The target is a protein tyrosine phosphatase from Mycobacteriales. The site is its phosphate-binding pocket and the surrounding loops, and the binder is a helical minibinder of 71 residues.

Target sequence: MPDRLHVTFVCTGNICRSPMGQNIFRHALEDAGLTDQVRVSSCGIGDWHVGEAADVRARTELTSAGYDDEHVAAQLGSEHLSADLLLAMDTGHLAALRDAGVADRSALLRSFDPDADSDDVADPYYGADSDFTDVRMQIEAAMPGLIEWVRTRL

Starting binder: VTEKEFREIRRTMTKRLDAAKSAEEFLRRVEFIEFVLSLLAEFFSPEQQEKLAIFLENAYEHRGGERPPGQ

All structures and outcomes here are model predictions, and none comes from an experiment.

At the start, binder Thr14, Leu17, Phe26, Phe55, Asn58 and Ala59 gather around target Tyr126. The binder's tail passes target Trp48 and puts its last residue, Gln71, against the pocket loop, which runs from target Cys11 to Arg17. Each variant is made from the best design so far, the incumbent, and compared with it.

## Variant 1: position 63

With arginine 63 changed to valine, the binder is a weaker predicted hit than the incumbent. Binder Arg63 lies in a loop with no steady hold on the target, and the variant cannot be placed reliably, so the contacts do not explain the loss. The starting design stays.

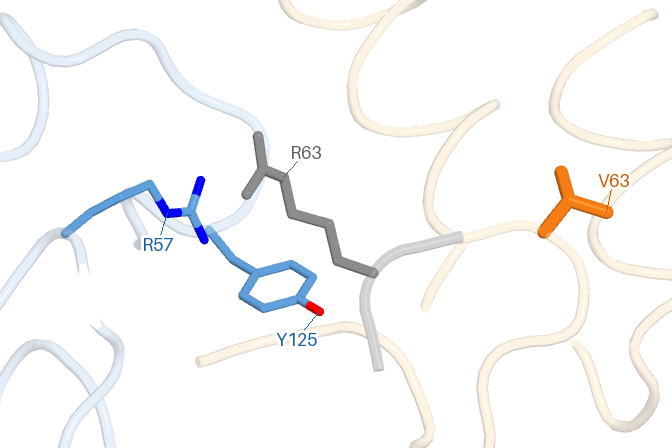
Arginine 63 to valine, laid onto the earlier pose near target Arg57 and Tyr125, with the old side chain gray, the new one orange and target residues blue. These views use one predicted model apiece and draw its polar contacts as dashes; the discussion ignores those that don't recur across predictions.

## Variant 2: positions 10, 26 and 63

The mutant combining arginine 10 to asparagine, phenylalanine 26 to tryptophan and arginine 63 to leucine should bind far less avidly, by prediction, and is dropped. Its pose is uncertain. Asparagine cannot keep the salt bridge from binder Arg10 to target Asp131, and tryptophan may crowd target Tyr126, but neither effect is isolated.

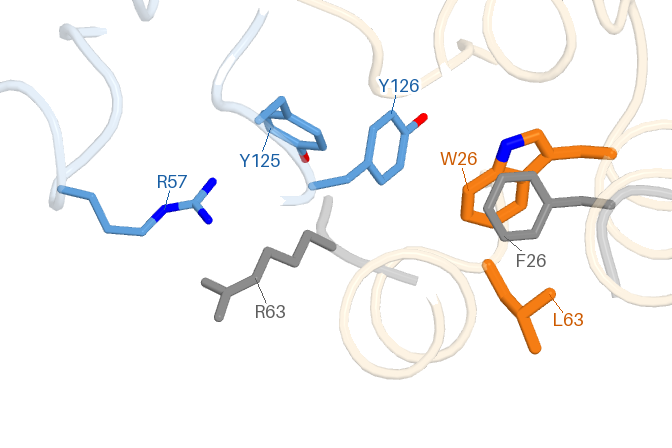
Phenylalanine 26 to tryptophan and arginine 63 to leucine, with target Arg57, Tyr125 and Tyr126.

## Variant 3: positions 26, 63 and 70

With phenylalanine 26 to valine, arginine 63 to glutamate and glycine 70 to isoleucine, the binder's modelled grip is far worse. No dependable pose emerges, and the incumbent stands. Valine may be too short to reach target Tyr126, while a branched side chain on binder residue 70 could disturb its backbone hydrogen bond to target Thr12.

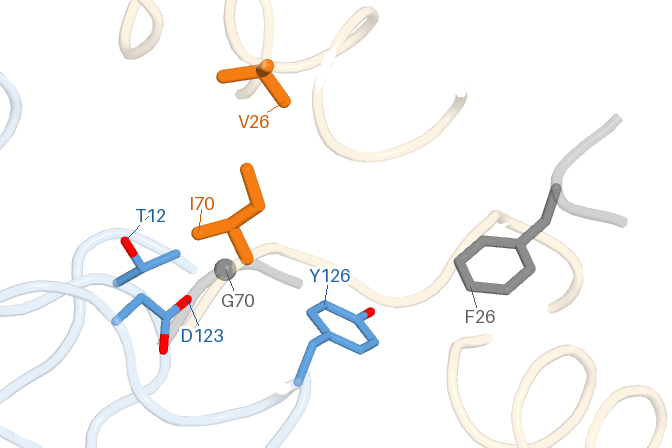
Glycine 70 to isoleucine and phenylalanine 26 to valine, with target Thr12, Asp123 and Tyr126.

## Variant 4: positions 18, 54 and 58

In this model, changing aspartate 18 to glycine, isoleucine 54 to lysine and asparagine 58 to isoleucine appears to leave the binder far worse at binding. In the incumbent, which stays, Ile54 rests on target Ala128 and Asn58 hydrogen-bonds to the backbone of target Tyr126 and Gly127. The variant has no trustworthy pose, but disrupting these contacts may outweigh removing binder Asp18's repulsion with target Asp123.

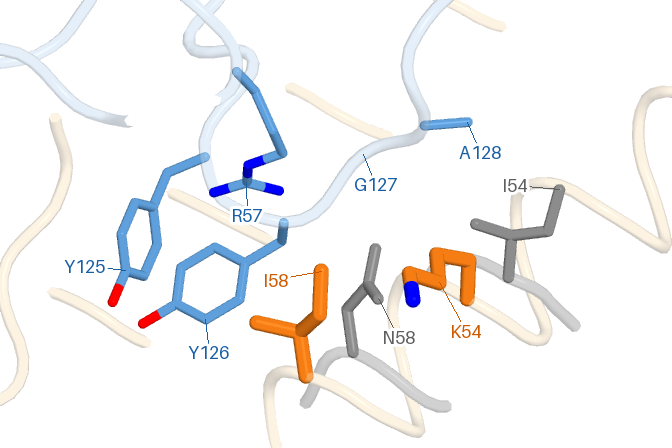
Asparagine 58 to isoleucine and isoleucine 54 to lysine, with target Tyr126, Gly127 and Ala128.

## Variant 5: positions 17, 55 and 71

The binder bearing leucine 17 to lysine, phenylalanine 55 to tyrosine and glutamine 71 to proline is predicted to engage far less tightly and is discarded. With its placement unresolved, the causes are inferences. The first two mutations bring polar groups into the packing around target Tyr126, and proline removes a backbone NH where the tail meets the pocket.

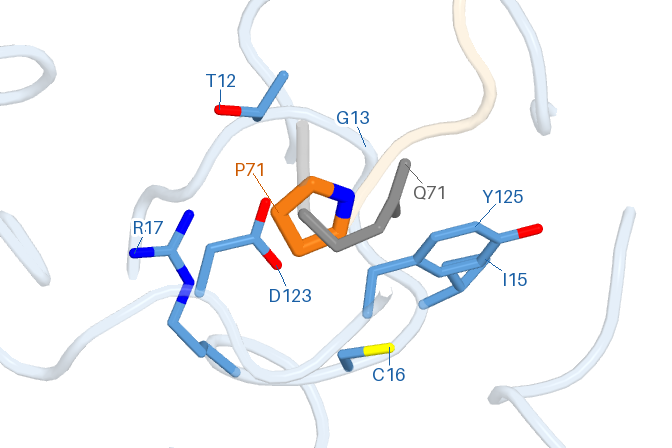
Glutamine 71 to proline, with target Ile15, Cys16, Arg17, Asp123 and Tyr125.

## Variant 6: positions 18, 63 and 71

Following aspartate 18 to histidine, arginine 63 to alanine and glutamine 71 to asparagine, the binder is expected to bind far more weakly. It finds no convincing pose and is not kept. A shorter amide may miss the packing of binder Gln71 against target Ile15, Cys16 and Tyr125, though the other mutations could matter as much.

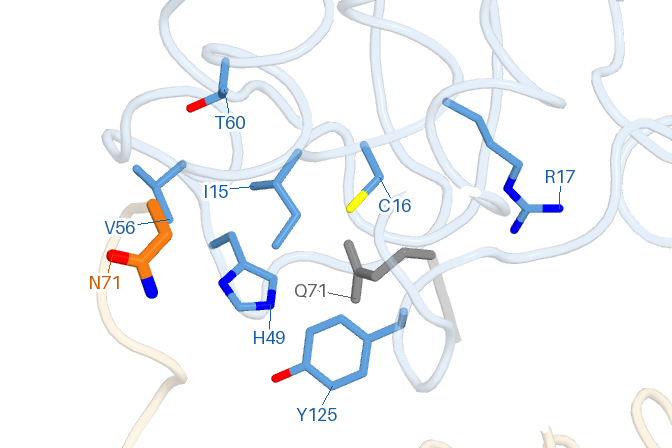
Glutamine 71 to asparagine, laid onto the earlier pose, with target Ile15, Cys16, Arg17, His49 and Tyr125.

## Variant 7: position 58

Changing asparagine 58 to leucine gives a weaker predicted hit, so the incumbent remains. Leucine is similar in size but its side chain cannot hydrogen-bond to the backbone of target Tyr126 and Gly127. Although the new pose is uncertain, this lone mutation suggests that the amide matters beyond the space it fills.

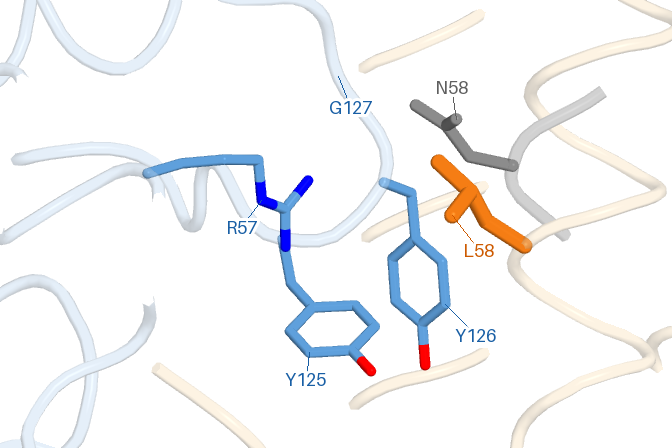
Asparagine 58 to leucine, with target Arg57, Tyr125, Tyr126 and Gly127.

## Variant 8: position 63

The arginine 63 to aspartate mutant should, in the model, bind about as the incumbent does, and is not adopted. Neither side chain holds the target steadily. Since charge reversal is tolerated, lost positive charge is unlikely to explain the earlier result with valine.

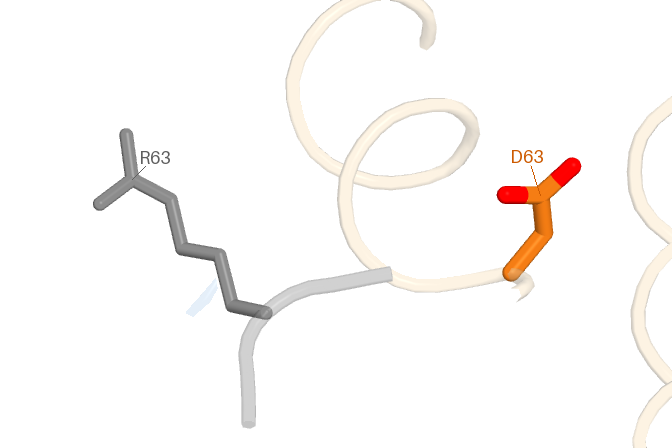
Arginine 63 to aspartate, with the old binder laid onto the new pose and no target residue near enough to draw.

## Variant 9: positions 7, 68 and 71

With arginine 7 to histidine, proline 68 to methionine and glutamine 71 to isoleucine, the computed grip is far worse, and the incumbent holds. Binder Arg7 only grazes target Asp117 and binder Pro68 has no stable partner, so suspicion falls on putting isoleucine at a polar pocket. Without a reliable pose or separate mutants, that remains a guess.

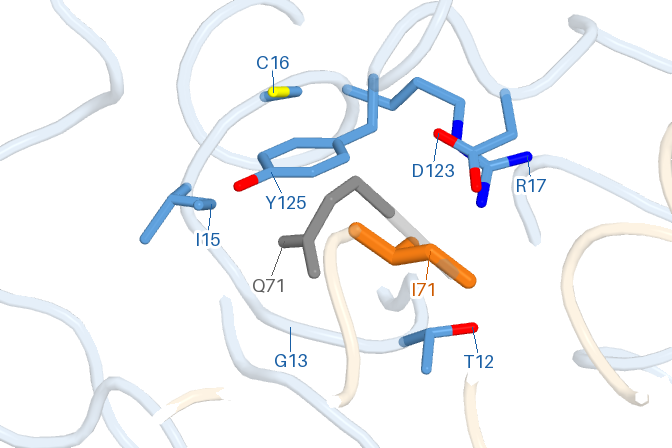
Glutamine 71 to isoleucine, with target Thr12, Gly13, Ile15, Cys16 and Arg17.

## Variant 10: position 11

In this model, arginine 11 to lysine appears to leave the binder better at binding. Arg11, in the binder's first helix, has no lasting contact, whereas lysine forms a salt bridge with target Asp120 and a hydrogen bond to target Thr91. The charge is unchanged, so the compact ammonium group probably fits this spot better than the broad guanidinium. This variant becomes the incumbent.

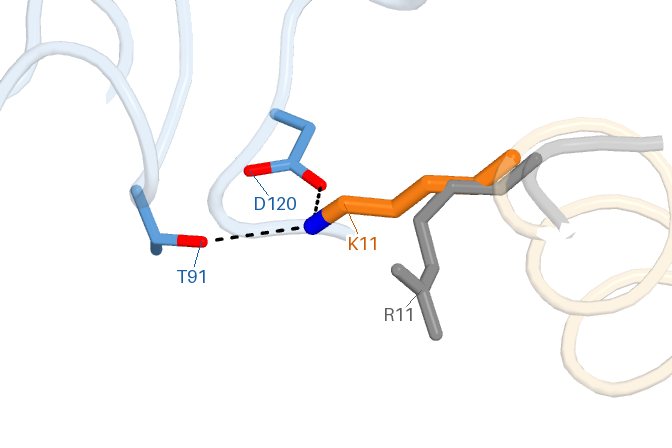
Arginine 11 to lysine, with target Thr91 and Asp120.

## Variant 11: positions 15, 18 and 71

The binder bearing lysine 15 to tyrosine, aspartate 18 to alanine and glutamine 71 to aspartate is predicted to engage more tightly. All three mutations are carried forward.

Binder Gln71 already packs against the pocket loop, but Asp71 makes backbone-to-backbone hydrogen bonds with target Gly13 through Cys16 and a salt bridge with target Arg17. An acidic chain end plausibly mimics phosphate here, despite the like charge of target Asp123 nearby. In the first helix, Tyr15 replaces an unengaged lysine and hydrogen-bonds to target Asp90 and His93, while Ala18 removes a negative charge near target Asp123. The credit cannot be divided among them.

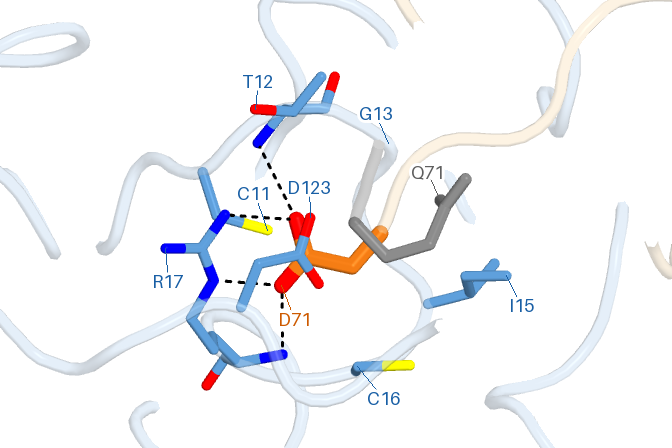
Glutamine 71 to aspartate, with target Cys11, Thr12, Gly13, Ile15, Cys16, Arg17 and Asp123.

## Variant 12: positions 15, 63 and 64

Following tyrosine 15 to lysine, arginine 63 to tyrosine and glycine 64 to asparagine, predicted binding is far weaker, and the incumbent stays. Binder residue 15 loses its hold on target Asp90 and His93, and binder Lys11 stops packing against target Asp120. The two loop positions have no steady contact before or after, which points to the lost tyrosine without proving it responsible.

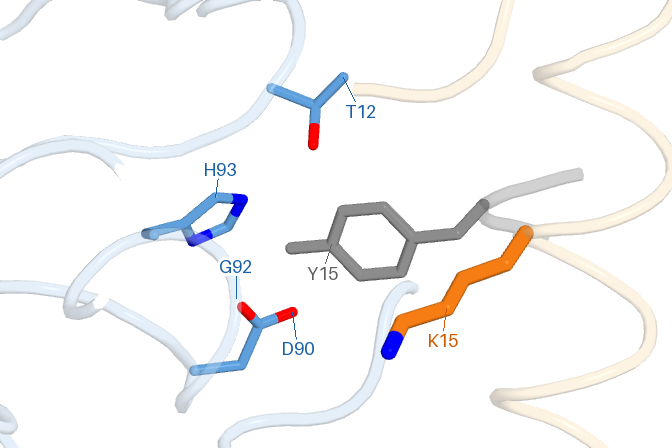
Tyrosine 15 to lysine, with target Thr12, Asp90, Gly92 and His93.

## Variant 13: position 45

With serine 45 changed to threonine, the binder is a comparable predicted hit, and the mutation is not retained. This loop position stays out of the interface either way. Binder Lys11 picks up packing against target Asp90, with no evident benefit.

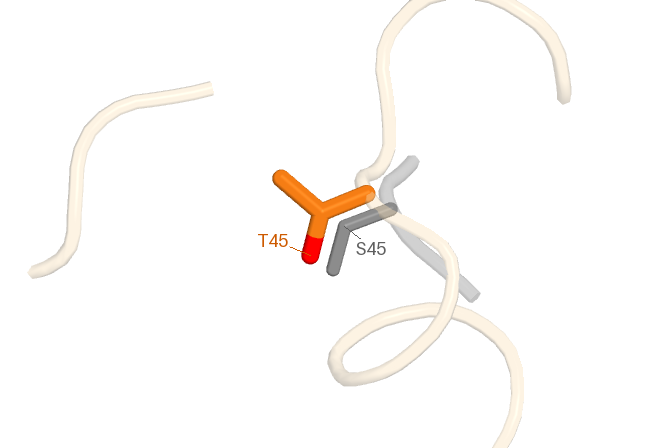
Serine 45 to threonine, with no target residue close enough to show.

## Variant 14: position 7

The arginine 7 to leucine mutant is expected to bind much as the incumbent does. This first-helix position trades a glancing touch on target Asp117 and Ser118 for one on target Ala122, and neither seems to contribute much. Arginine stays.

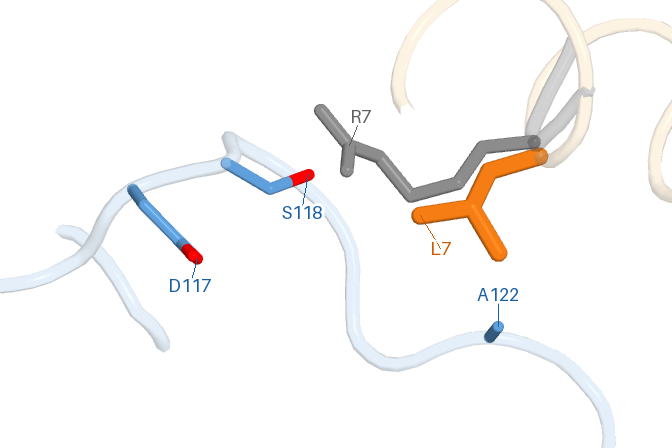
Arginine 7 to leucine, with target Asp117, Ser118 and Ala122.

## Variant 15: positions 10, 26 and 57

With arginine 10 to tryptophan, phenylalanine 26 to arginine and glutamate 57 to lysine, the binder is modelled to grip better and becomes the incumbent.

Binder residue 10 gives up its salt bridge with target Asp131, and the indole instead lies against target Tyr126 and Gly127 and hydrogen-bonds to the backbone of target Asp123. Binder Arg26 only brushes the tyrosine that phenylalanine packs against, and position 57 remains unengaged. Elsewhere, binder Arg7 gains a hydrogen bond to target Ser118, and binder Tyr15 settles against target Gly92. Tryptophan, offering both a flat surface and a donor, is the likeliest contributor, but it is not tested alone.

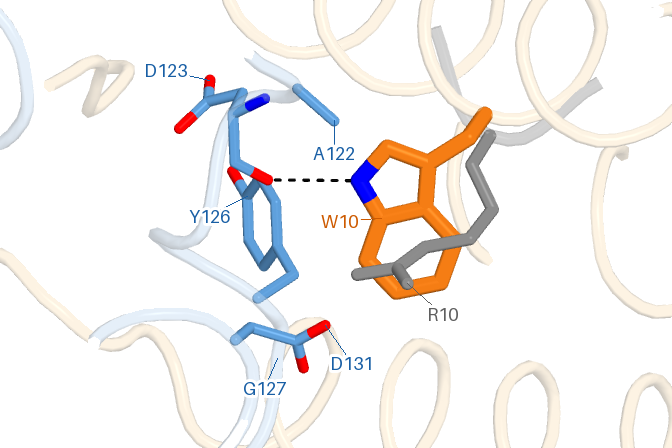
Arginine 10 to tryptophan, with target Asp123, Tyr126, Gly127 and Asp131.

## Variant 16: positions 10, 15 and 63

In this model, changing tryptophan 10 to glutamine, tyrosine 15 to glutamate and arginine 63 to lysine appears to leave the binder far worse at binding. All three positions disengage, including binder residue 63, which in the incumbent now contacts target Tyr125. Binder Arg7 also lets go of target Asp117 and Ser118. Losing both rings probably loosens the first helix's hold, and glutamate may be repelled by target Asp90. The incumbent is kept.

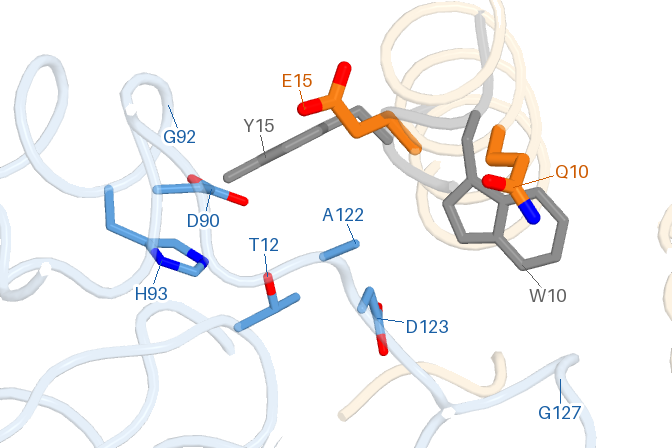
Tyrosine 15 to glutamate and tryptophan 10 to glutamine, with target Asp90, Gly92, His93, Asp123 and Gly127.

## Variant 17: position 42

The binder bearing glutamate 42 to glycine is computed to engage about as tightly as the incumbent, which stays. Neither residue makes a steady contact from this spot in the second helix, and any cost of glycine to the helix does not show in the outcome.

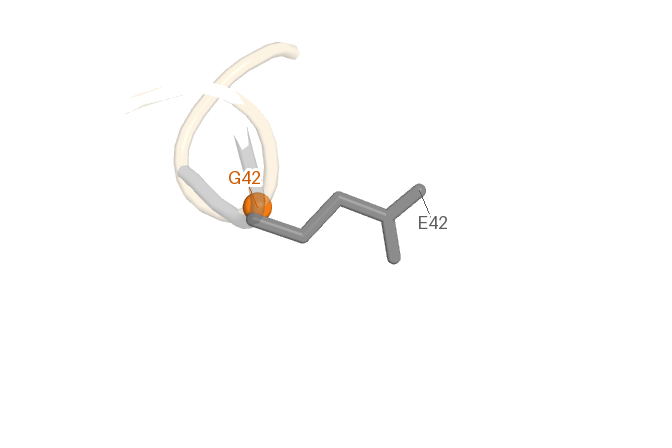
Glutamate 42 to glycine, with no target residue within drawing range.

## Variant 18: position 62

Following histidine 62 to serine, the binder is predicted to bind about as strongly as before. The loop histidine has no consistent partner, and serine merely skims target Tyr125 and Tyr126, apparently too lightly to matter. The mutation is left behind.

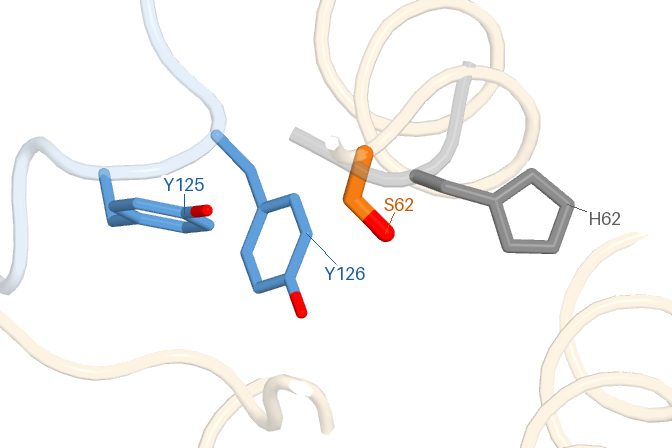
Histidine 62 to serine, with target Tyr125 and Tyr126.

## Variant 19: positions 18, 68 and 69

With alanine 18 to isoleucine, proline 68 to valine and proline 69 to tyrosine, the binder is a weaker predicted hit and is set aside. New contacts do form: binder Ile18 meets target Thr12 and Trp48, and binder Tyr69 leans on that tryptophan while its backbone hydrogen-bonds to target Tyr126. However, binder residue 68 leaves target Trp48, and binder Lys11 and Tyr15 lose some contacts with target Asp90, Gly92 and His93. Added bulk may displace the first helix, or the tail may need its prolines for stiffness.

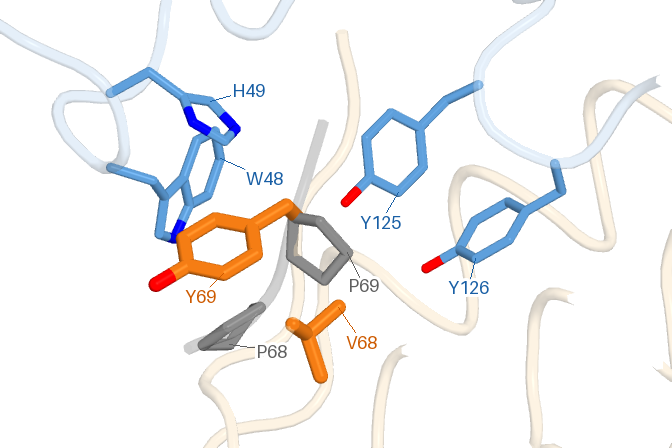
Proline 69 to tyrosine and proline 68 to valine, with target Trp48, His49, Tyr125 and Tyr126.

## What the target asks of a binder

The best design overall is variant 15, predicted to bind far better than the start, with a confidently modelled interface. Its new residues are Trp10, Lys11, Tyr15, Ala18, Arg26, Lys57 and Asp71.

Final binder: VTEKEFREIWKTMTYRLAAAKSAEERLRRVEFIEFVLSLLAEFFSPEQQEKLAIFLKNAYEHRGGERPPGD

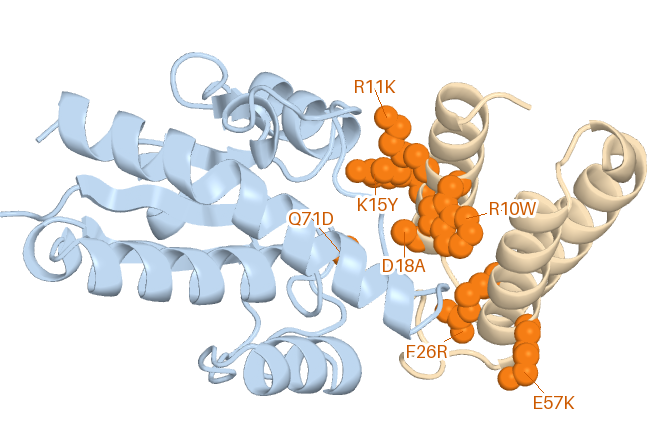
The whole final complex, with the target pale blue, the binder pale orange and side chains that differ from the start as orange spheres.

The predictions favor a binder that fills the pocket and holds the loops beside it. At the pocket, they favor a terminal aspartate at binder position 71, facing the loop backbone and target Arg17. Around target Tyr126, they favor nonpolar packing from binder Trp10, Leu17, Phe55 and Ala59, with the amide of binder Asn58 bonding to the target backbone. Toward target Asp90, His93 and Asp120, they favor lysine at binder position 11 and tyrosine at 15, with a small neutral residue further along at 18. Of the gains, only Lys11 is established on its own, as the others arrive in groups.

The predictions argue against a hydrophobic replacement for binder Asn58. Less certainly, since the evidence comes from combined mutations, they also argue against removing the rings at binder positions 10 and 15, putting proline, isoleucine or asparagine at 71, and replacing the tail's prolines or Gly70 with bulkier residues. The changes tried at binder positions 42, 45 and 62, which hardly meet the target, leave predicted binding about where it is.